# Side-chain replacements in a nanobody against an archaeal RNA-binding protein

The starting design is a 116-residue nanobody directed at an RNA-binding protein from a Thermoprotei archaeon. All structures and binding effects here are computed, not measured.

Target: MPKISKLWAEIEATVRIGKKGLSENIINEIKNQLKSRGVVKIKVLRNYAEATPNFDRFRFAEEIAEKTESVLLGVRGRCILLAEKKYALKLKPKSRKRRRR

Starting nanobody: EVQLVESGGGLVQAGGSLGLSCSASGLTLSFYNTGWYRQAPGKQREFVARIPEDGDTDYADTVKGRFTISRDNAKNTVYLQMNSLKPEDTAVYYCSSALPFGPAYWGQGTLVTVSS

Numbering is sequential along each chain, and residues are the nanobody's unless marked as the target's.

The framework rests on the target helix carrying Asn25, Asn28 and Asn32. CDR1 and CDR3 hydrogen-bond to the backbone of target Lys35, Ser36 and Arg37, while CDR2 forms salt bridges with target Lys35, Glu84, Lys86 and Lys90. Each variant is compared with its parent, the best design so far.

## Asp56Ser and Phe101Asp

Problem: Does the Asp56Ser, Phe101Asp variant outperform the parent at binding?

Solution: No, it is predicted to underperform badly, with no reliable pose. In the parent, Asp56 pairs with target Lys86 and Phe101 packs against target Ile11. A carboxylate probably suits that greasy contact poorly, though neither replacement is isolated.

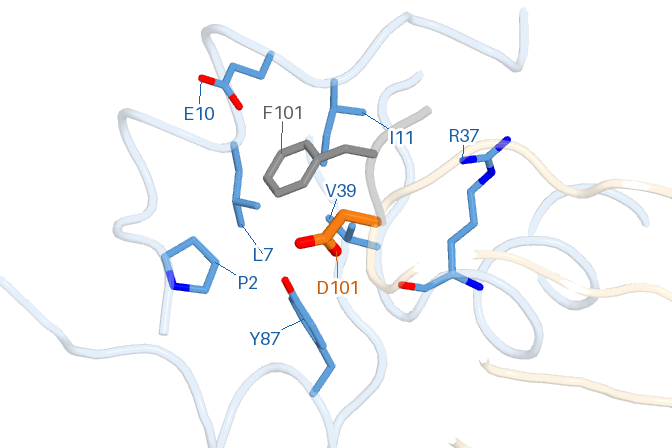
Phe101Asp on the parent's pose near target Leu7, Glu10 and Ile11, with the old side chain gray, the new orange and target residues blue. In every panel, a dashed line is a polar contact in that particular model; a bond that most other predictions lack is treated as absent in the text.

## Pro52Glu, Leu99Gly and Ala104Pro

Problem: Classify the effect of Pro52Glu, Leu99Gly and Ala104Pro on affinity: enhancing, neutral or detrimental?

Solution: Strongly detrimental in the prediction, which yields no dependable complex. Originally, Pro52 has no steady contact, Leu99's backbone bonds to target Arg37, and Ala104 grazes that arginine. Flexible glycine and rigid proline may distort CDR3.

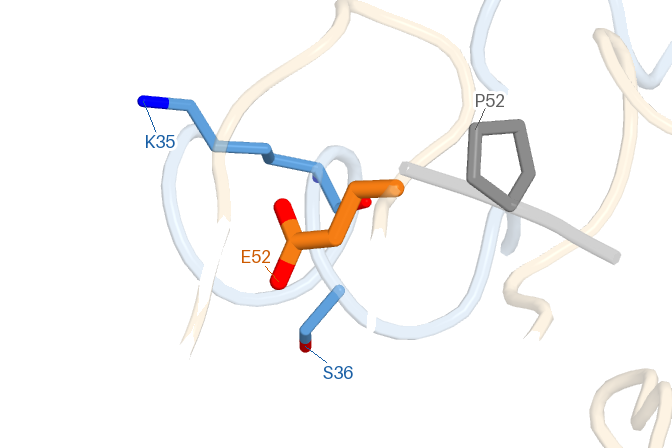
Pro52Glu with target Lys35 and Ser36.

## Glu53Leu

Problem: Would the nanobody bind better or worse after Glu53Leu?

Solution: Worse, as modelled. Neither side chain steadily touches the target, but Asn33 loses its hydrogen bonds to the backbone of target Lys35 and Ser36, suggesting an indirect effect.

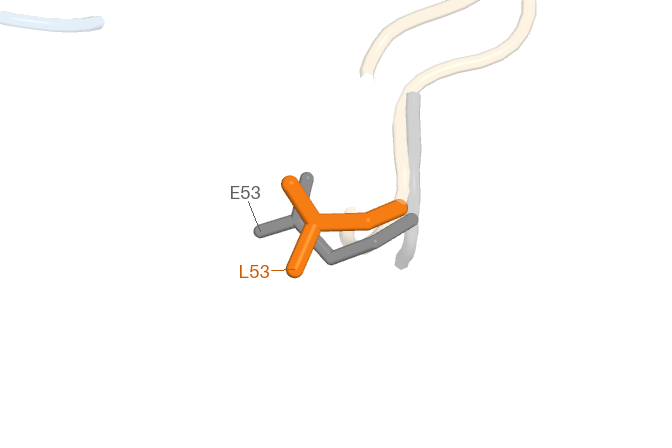
Glu53Leu, with no target residue close enough to draw.

## Gly102Trp

Problem: Is binding gained or reduced with Gly102Trp?

Solution: Greatly reduced, by prediction. This CDR3 position keeps its backbone bond to target Arg37, but Leu99 loses its own, and Arg50 and Ala98 stop packing on target Lys35 and Ser36. The bulky indole seems to shift the interface, and new contacts with target Pro2 and Lys90 do not compensate.

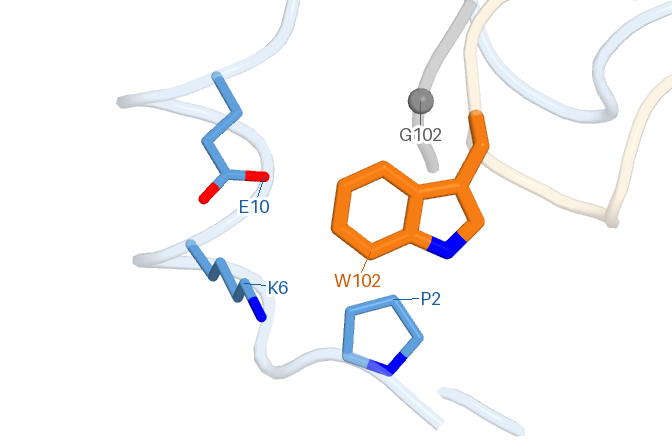
Gly102Trp on the new pose, with target Pro2, Lys6 and Glu10.

## Arg50Asn and Phe101Tyr

Problem: Characterise the effect of Arg50Asn and Phe101Tyr on binding.

Solution: Unfavourable: predicted binding suffers, and the pose changes. Arg50 grips target Lys35 and pairs with target Glu84, whereas the short, neutral Asn50 makes no steady contact. Tyr101 leaves target Ile11 for target Ile4, Leu7, Leu73 and Leu91. Either replacement could drive the move.

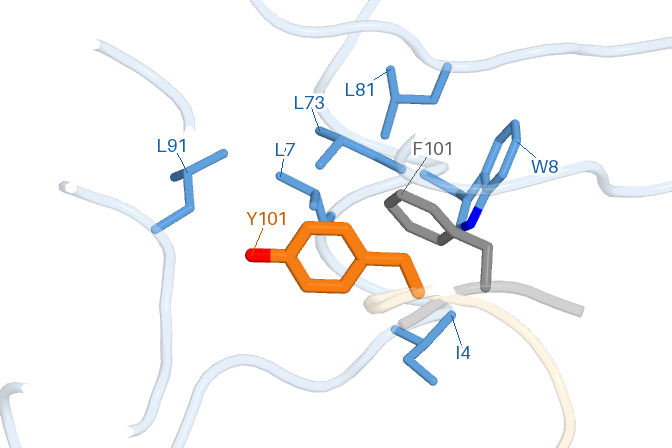
Phe101Tyr on the new pose, with target Ile4, Leu7, Trp8, Leu73 and Leu91.

## Asn33His, Asp58Ser and Ala98Tyr

Problem: Do Asn33His, Asp58Ser and Ala98Tyr favour binding or disfavour it?

Solution: They heavily disfavour predicted binding, leaving no convincing pose. Rings replacing Asn33 and Ala98 may crowd target Ser36, which both parent residues touch. Serine also lacks the charge that pairs Asp58 with target Lys35.

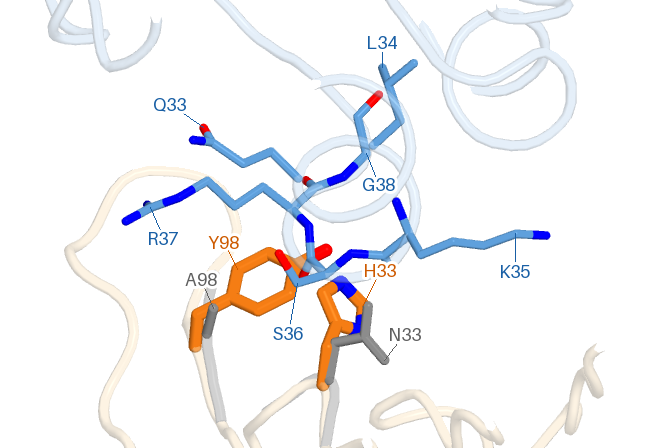
Ala98Tyr and Asn33His on the parent's pose, with target Lys35, Ser36 and Arg37.

## Asp58Thr and Ala98Gly

Problem: Does the Asp58Thr, Ala98Gly variant outperform the parent?

Solution: No, it is expected to fall far short, and its placement is uncertain. Threonine cannot form the salt bridge to target Lys35, and glycine lacks the methyl that rests on target Ser36. Either loss may matter.

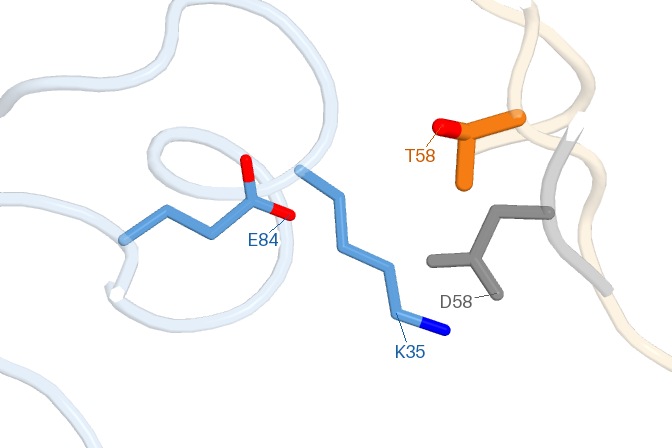
Asp58Thr with target Lys35 and Glu84.

## Arg50Lys, Phe101Ile and Gly102Asn

Problem: Are Arg50Lys, Phe101Ile and Gly102Asn together enhancing, neutral or detrimental?

Solution: Detrimental to computed affinity. Lys50 preserves the links to target Lys35 and Glu84, and Asn102 keeps the backbone bond to target Arg37, although Leu99's bond passes to Pro100. Ile101 only brushes target Ile11, so losing the ring's packing is a plausible cause.

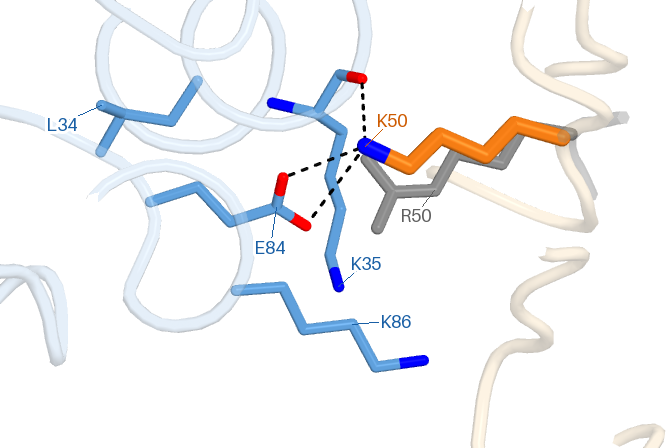
Arg50Lys with target Lys35, Glu84 and Lys86.

## Pro52Leu

Problem: Would the nanobody bind better or worse after Pro52Leu?

Solution: Better, according to the prediction. Where proline has no steady partner, leucine packs against target Lys86, probably along the lysine's hydrocarbon stem. Asn33 trades its bonds to the target backbone for one to target Tyr87, and Phe101 reaches target Met1. This variant becomes the parent.

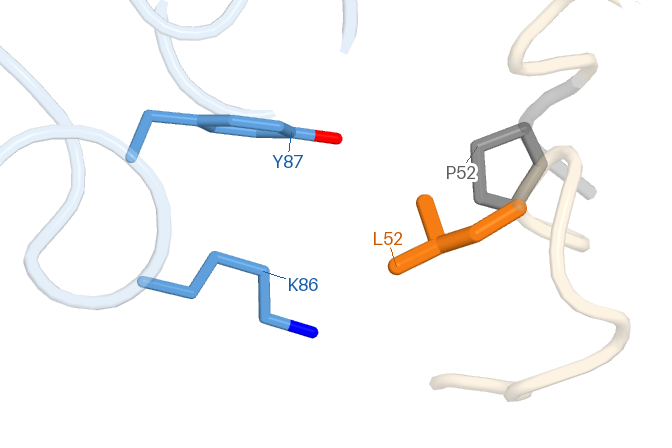
Pro52Leu with target Lys86 and Tyr87.

## Phe31Asn and Asp56Ser

Problem: Is binding gained or reduced with Phe31Asn and Asp56Ser?

Solution: Gained, as modelled. Position 31 in CDR1 has no steady contact before or after, and Ser56 gives up the salt bridge to target Lys86. The contacts do not explain the gain, but that bridge appears dispensable here. Both replacements carry forward.

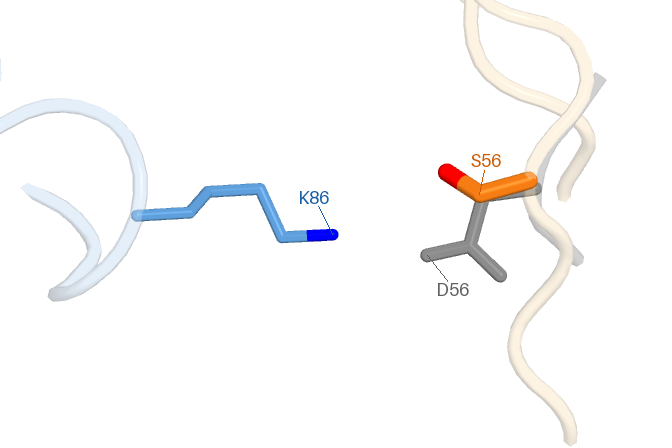
Asp56Ser with target Lys86.

## Arg50Ser, Leu99Trp and Ala104Thr

Problem: Characterise the effect of Arg50Ser, Leu99Trp and Ala104Thr on binding.

Solution: Very unfavourable: predicted binding collapses, with no settled pose. Serine lacks Arg50's reach and charge for target Lys35 and Glu84. Leu99 and Ala104 both adjoin target Arg37, where larger replacements may fit poorly.

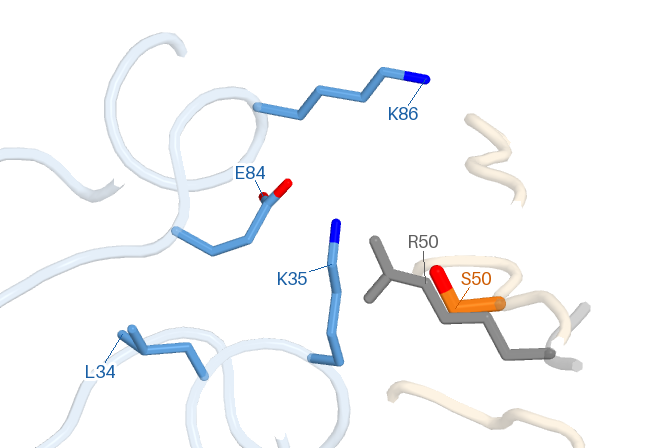
Arg50Ser with target Lys35, Glu84 and Lys86.

## Pro100Glu

Problem: Does Pro100Glu favour binding or disfavour it?

Solution: It strongly disfavours predicted binding, and no trustworthy pose emerges. Pro100 packs against target Tyr87, and its ring may hold CDR3 in a shape this parent needs.

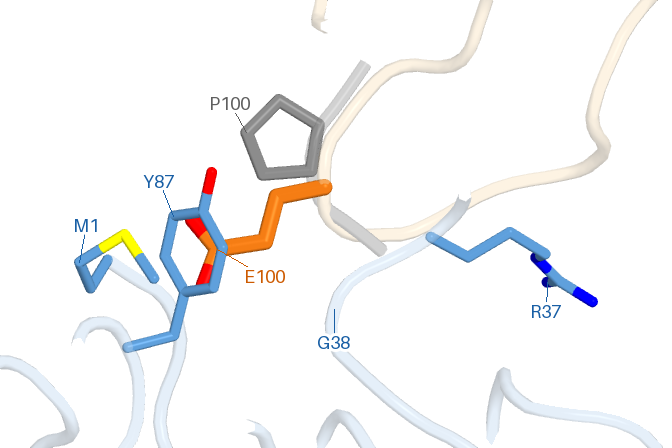
Pro100Glu on the parent's pose, with target Met1, Arg37 and Tyr87.

## Thr57Ile and Pro100Glu

Problem: Does the Thr57Ile, Pro100Glu variant outperform the parent?

Solution: No, it is predicted to be far weaker, again without a reliable pose. Thr57 in CDR2 has no steady contact, and isoleucine there does not offset losing the proline beside target Tyr87.

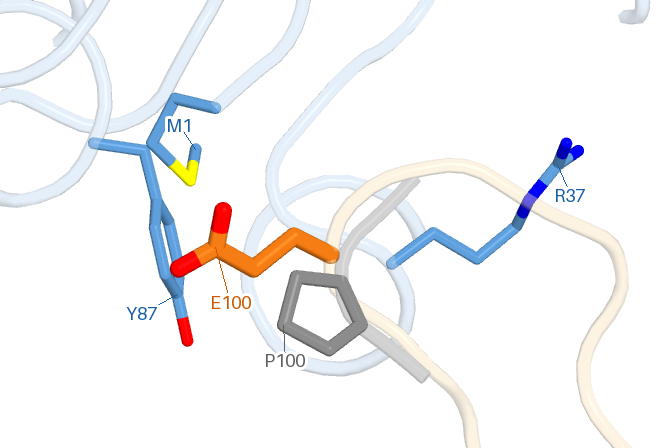
Pro100Glu on the parent's pose, near target Arg37 and Tyr87.

## Ala98Pro and Leu99Val

Problem: Classify Ala98Pro with Leu99Val: enhancing, neutral or detrimental?

Solution: Severely detrimental to expected affinity, with the pose unresolved. In the parent, Ala98 packs on target Arg37 and Leu99 grazes it. Proline and branched valine restrict the backbone and may misalign the loop.

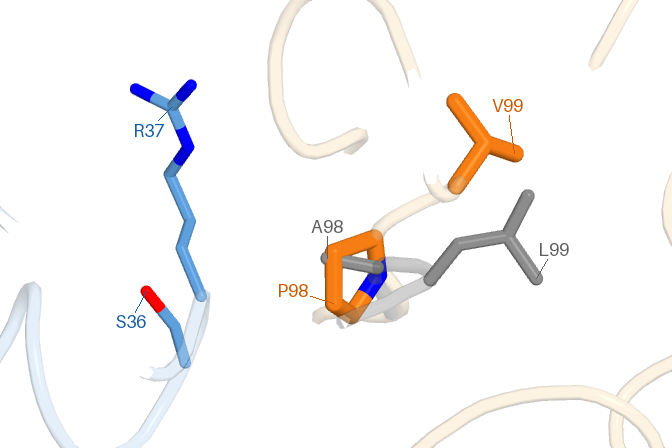
Ala98Pro and Leu99Val on the parent's pose, with target Ser36 and Arg37.

## Glu53Thr, Leu99Thr and Pro100Glu

Problem: Would the nanobody bind better or worse after Glu53Thr, Leu99Thr and Pro100Glu?

Solution: Better, the modelling suggests, and all three carry forward. Thr99 restores the backbone bond to target Arg37. Glu100 packs on target Val39 and Tyr87 and hydrogen-bonds to the tyrosine, while Thr53 loses a faint contact with it. Asn33 returns to the target Ser36 backbone, and Asp54 again pairs with target Lys90. Since Pro100Glu fares badly alone, it seems to need one or both threonines.

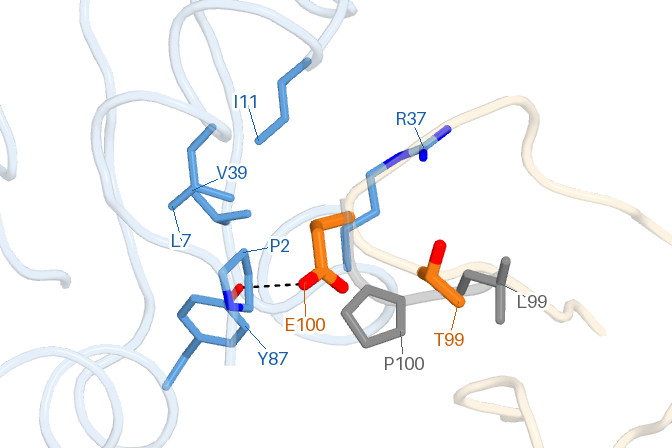
Pro100Glu and Leu99Thr on the new pose, with target Arg37, Val39 and Tyr87.

## Thr99Tyr

Problem: Is binding gained or reduced with Thr99Tyr?

Solution: Sharply reduced in the prediction, with no credible pose. Thr99 meets target Arg37 through its backbone, so the large ring may act by upsetting the loop's shape.

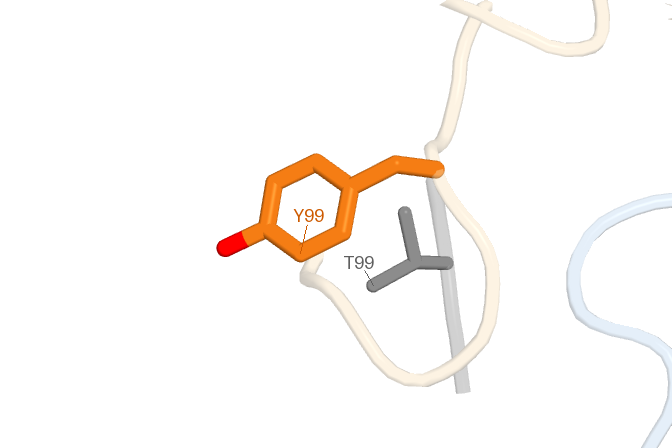
Thr99Tyr, with no target residue near enough to show.

## Thr99Leu and Glu100Asn

Problem: Characterise the effect of Thr99Leu and Glu100Asn on binding.

Solution: Very unfavourable: computed binding drops steeply. Leu99 loses the backbone bond to target Arg37, and the shorter Asn100 keeps target Tyr87 but not target Val39. Phe101 gains a backbone bond to that arginine, yet Asn33 and Asp54 release target Ser36 and Lys90. Positions 99 and 100 may work as a pair.

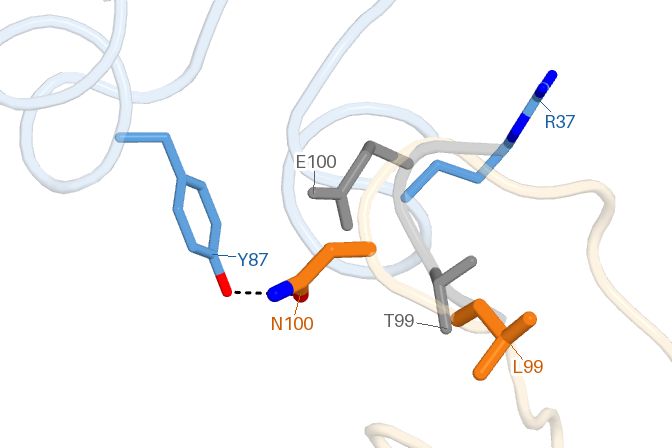
Glu100Asn and Thr99Leu on the new pose, with target Arg37 and Tyr87.

## Phe101Met

Problem: Does Phe101Met favour binding or disfavour it?

Solution: It disfavours predicted binding. Phe101 lies against target Pro2, Lys6, Leu7, Glu10 and Ile11, whereas methionine touches only the glutamate. A broad, flat ring probably covers this patch better than a flexible chain.

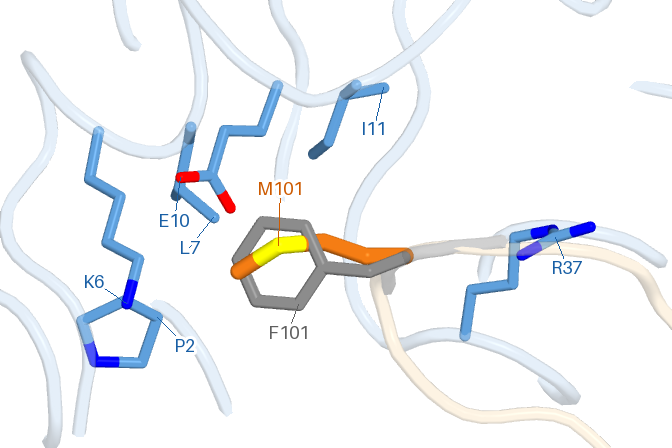
Phe101Met with target Pro2, Lys6, Leu7, Glu10 and Ile11.

## Asn33Tyr and Asp58Glu

Problem: Does the Asn33Tyr, Asp58Glu variant outperform the parent?

Solution: No, it is predicted to do much worse, without a dependable pose. Tyrosine may be too large for Asn33's place against the target Ser36 backbone. Glutamate keeps Asp58's charge but may misalign the bridge to target Lys35.

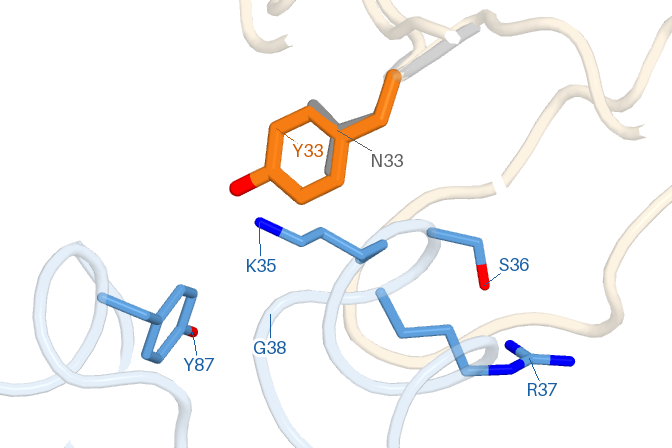
Asn33Tyr on the parent's pose, with target Lys35, Ser36 and Arg37.

## What the target wants

The best design carries Phe31Asn, Pro52Leu, Glu53Thr, Asp56Ser, Leu99Thr and Pro100Glu. It is predicted to bind far better than the start, through a confidently modelled interface.

Final nanobody: EVQLVESGGGLVQAGGSLGLSCSASGLTLSNYNTGWYRQAPGKQREFVARILTDGSTDYADTVKGRFTISRDNAKNTVYLQMNSLKPEDTAVYYCSSATEFGPAYWGQGTLVTVSS

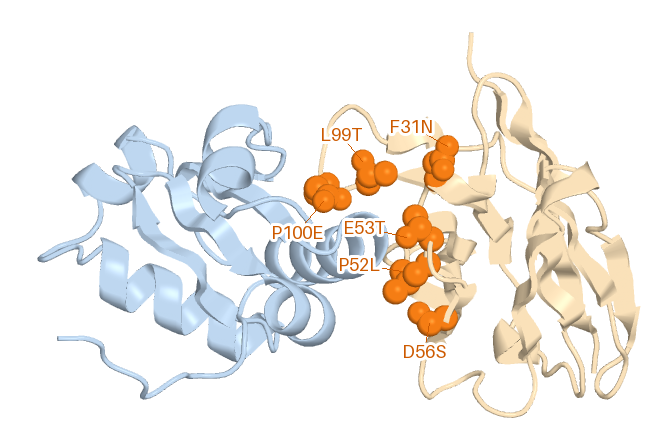
The final complex, with the target pale blue, the nanobody pale orange and the changed side chains as orange spheres.

The predictions favour a close fit around target Lys35, Ser36 and Arg37, using compact residues at 33, 98, 99 and 102. Framework Tyr37, Gln44, Arg45 and Phe47, never varied, hold the adjoining target helix.

In CDR2, they favour a long, positive side chain at 50 for target Glu84, aspartates at 54 and 58 for target Lys90 and Lys35, and leucine at 52 against target Lys86. Serine suffices at 56 and hydrogen-bonds to that lysine in the final model. In CDR3, they favour phenylalanine at 101 on the target's N-terminal patch, and Glu100 against target Val39 and Tyr87 when accompanied by Thr99 and Thr53.

They argue against bulky rings at 99 and 102, replacing Phe101, and introducing Glu100 alone. Changes at 33, 50, 58 and 98 also look risky, although these appear only in combinations.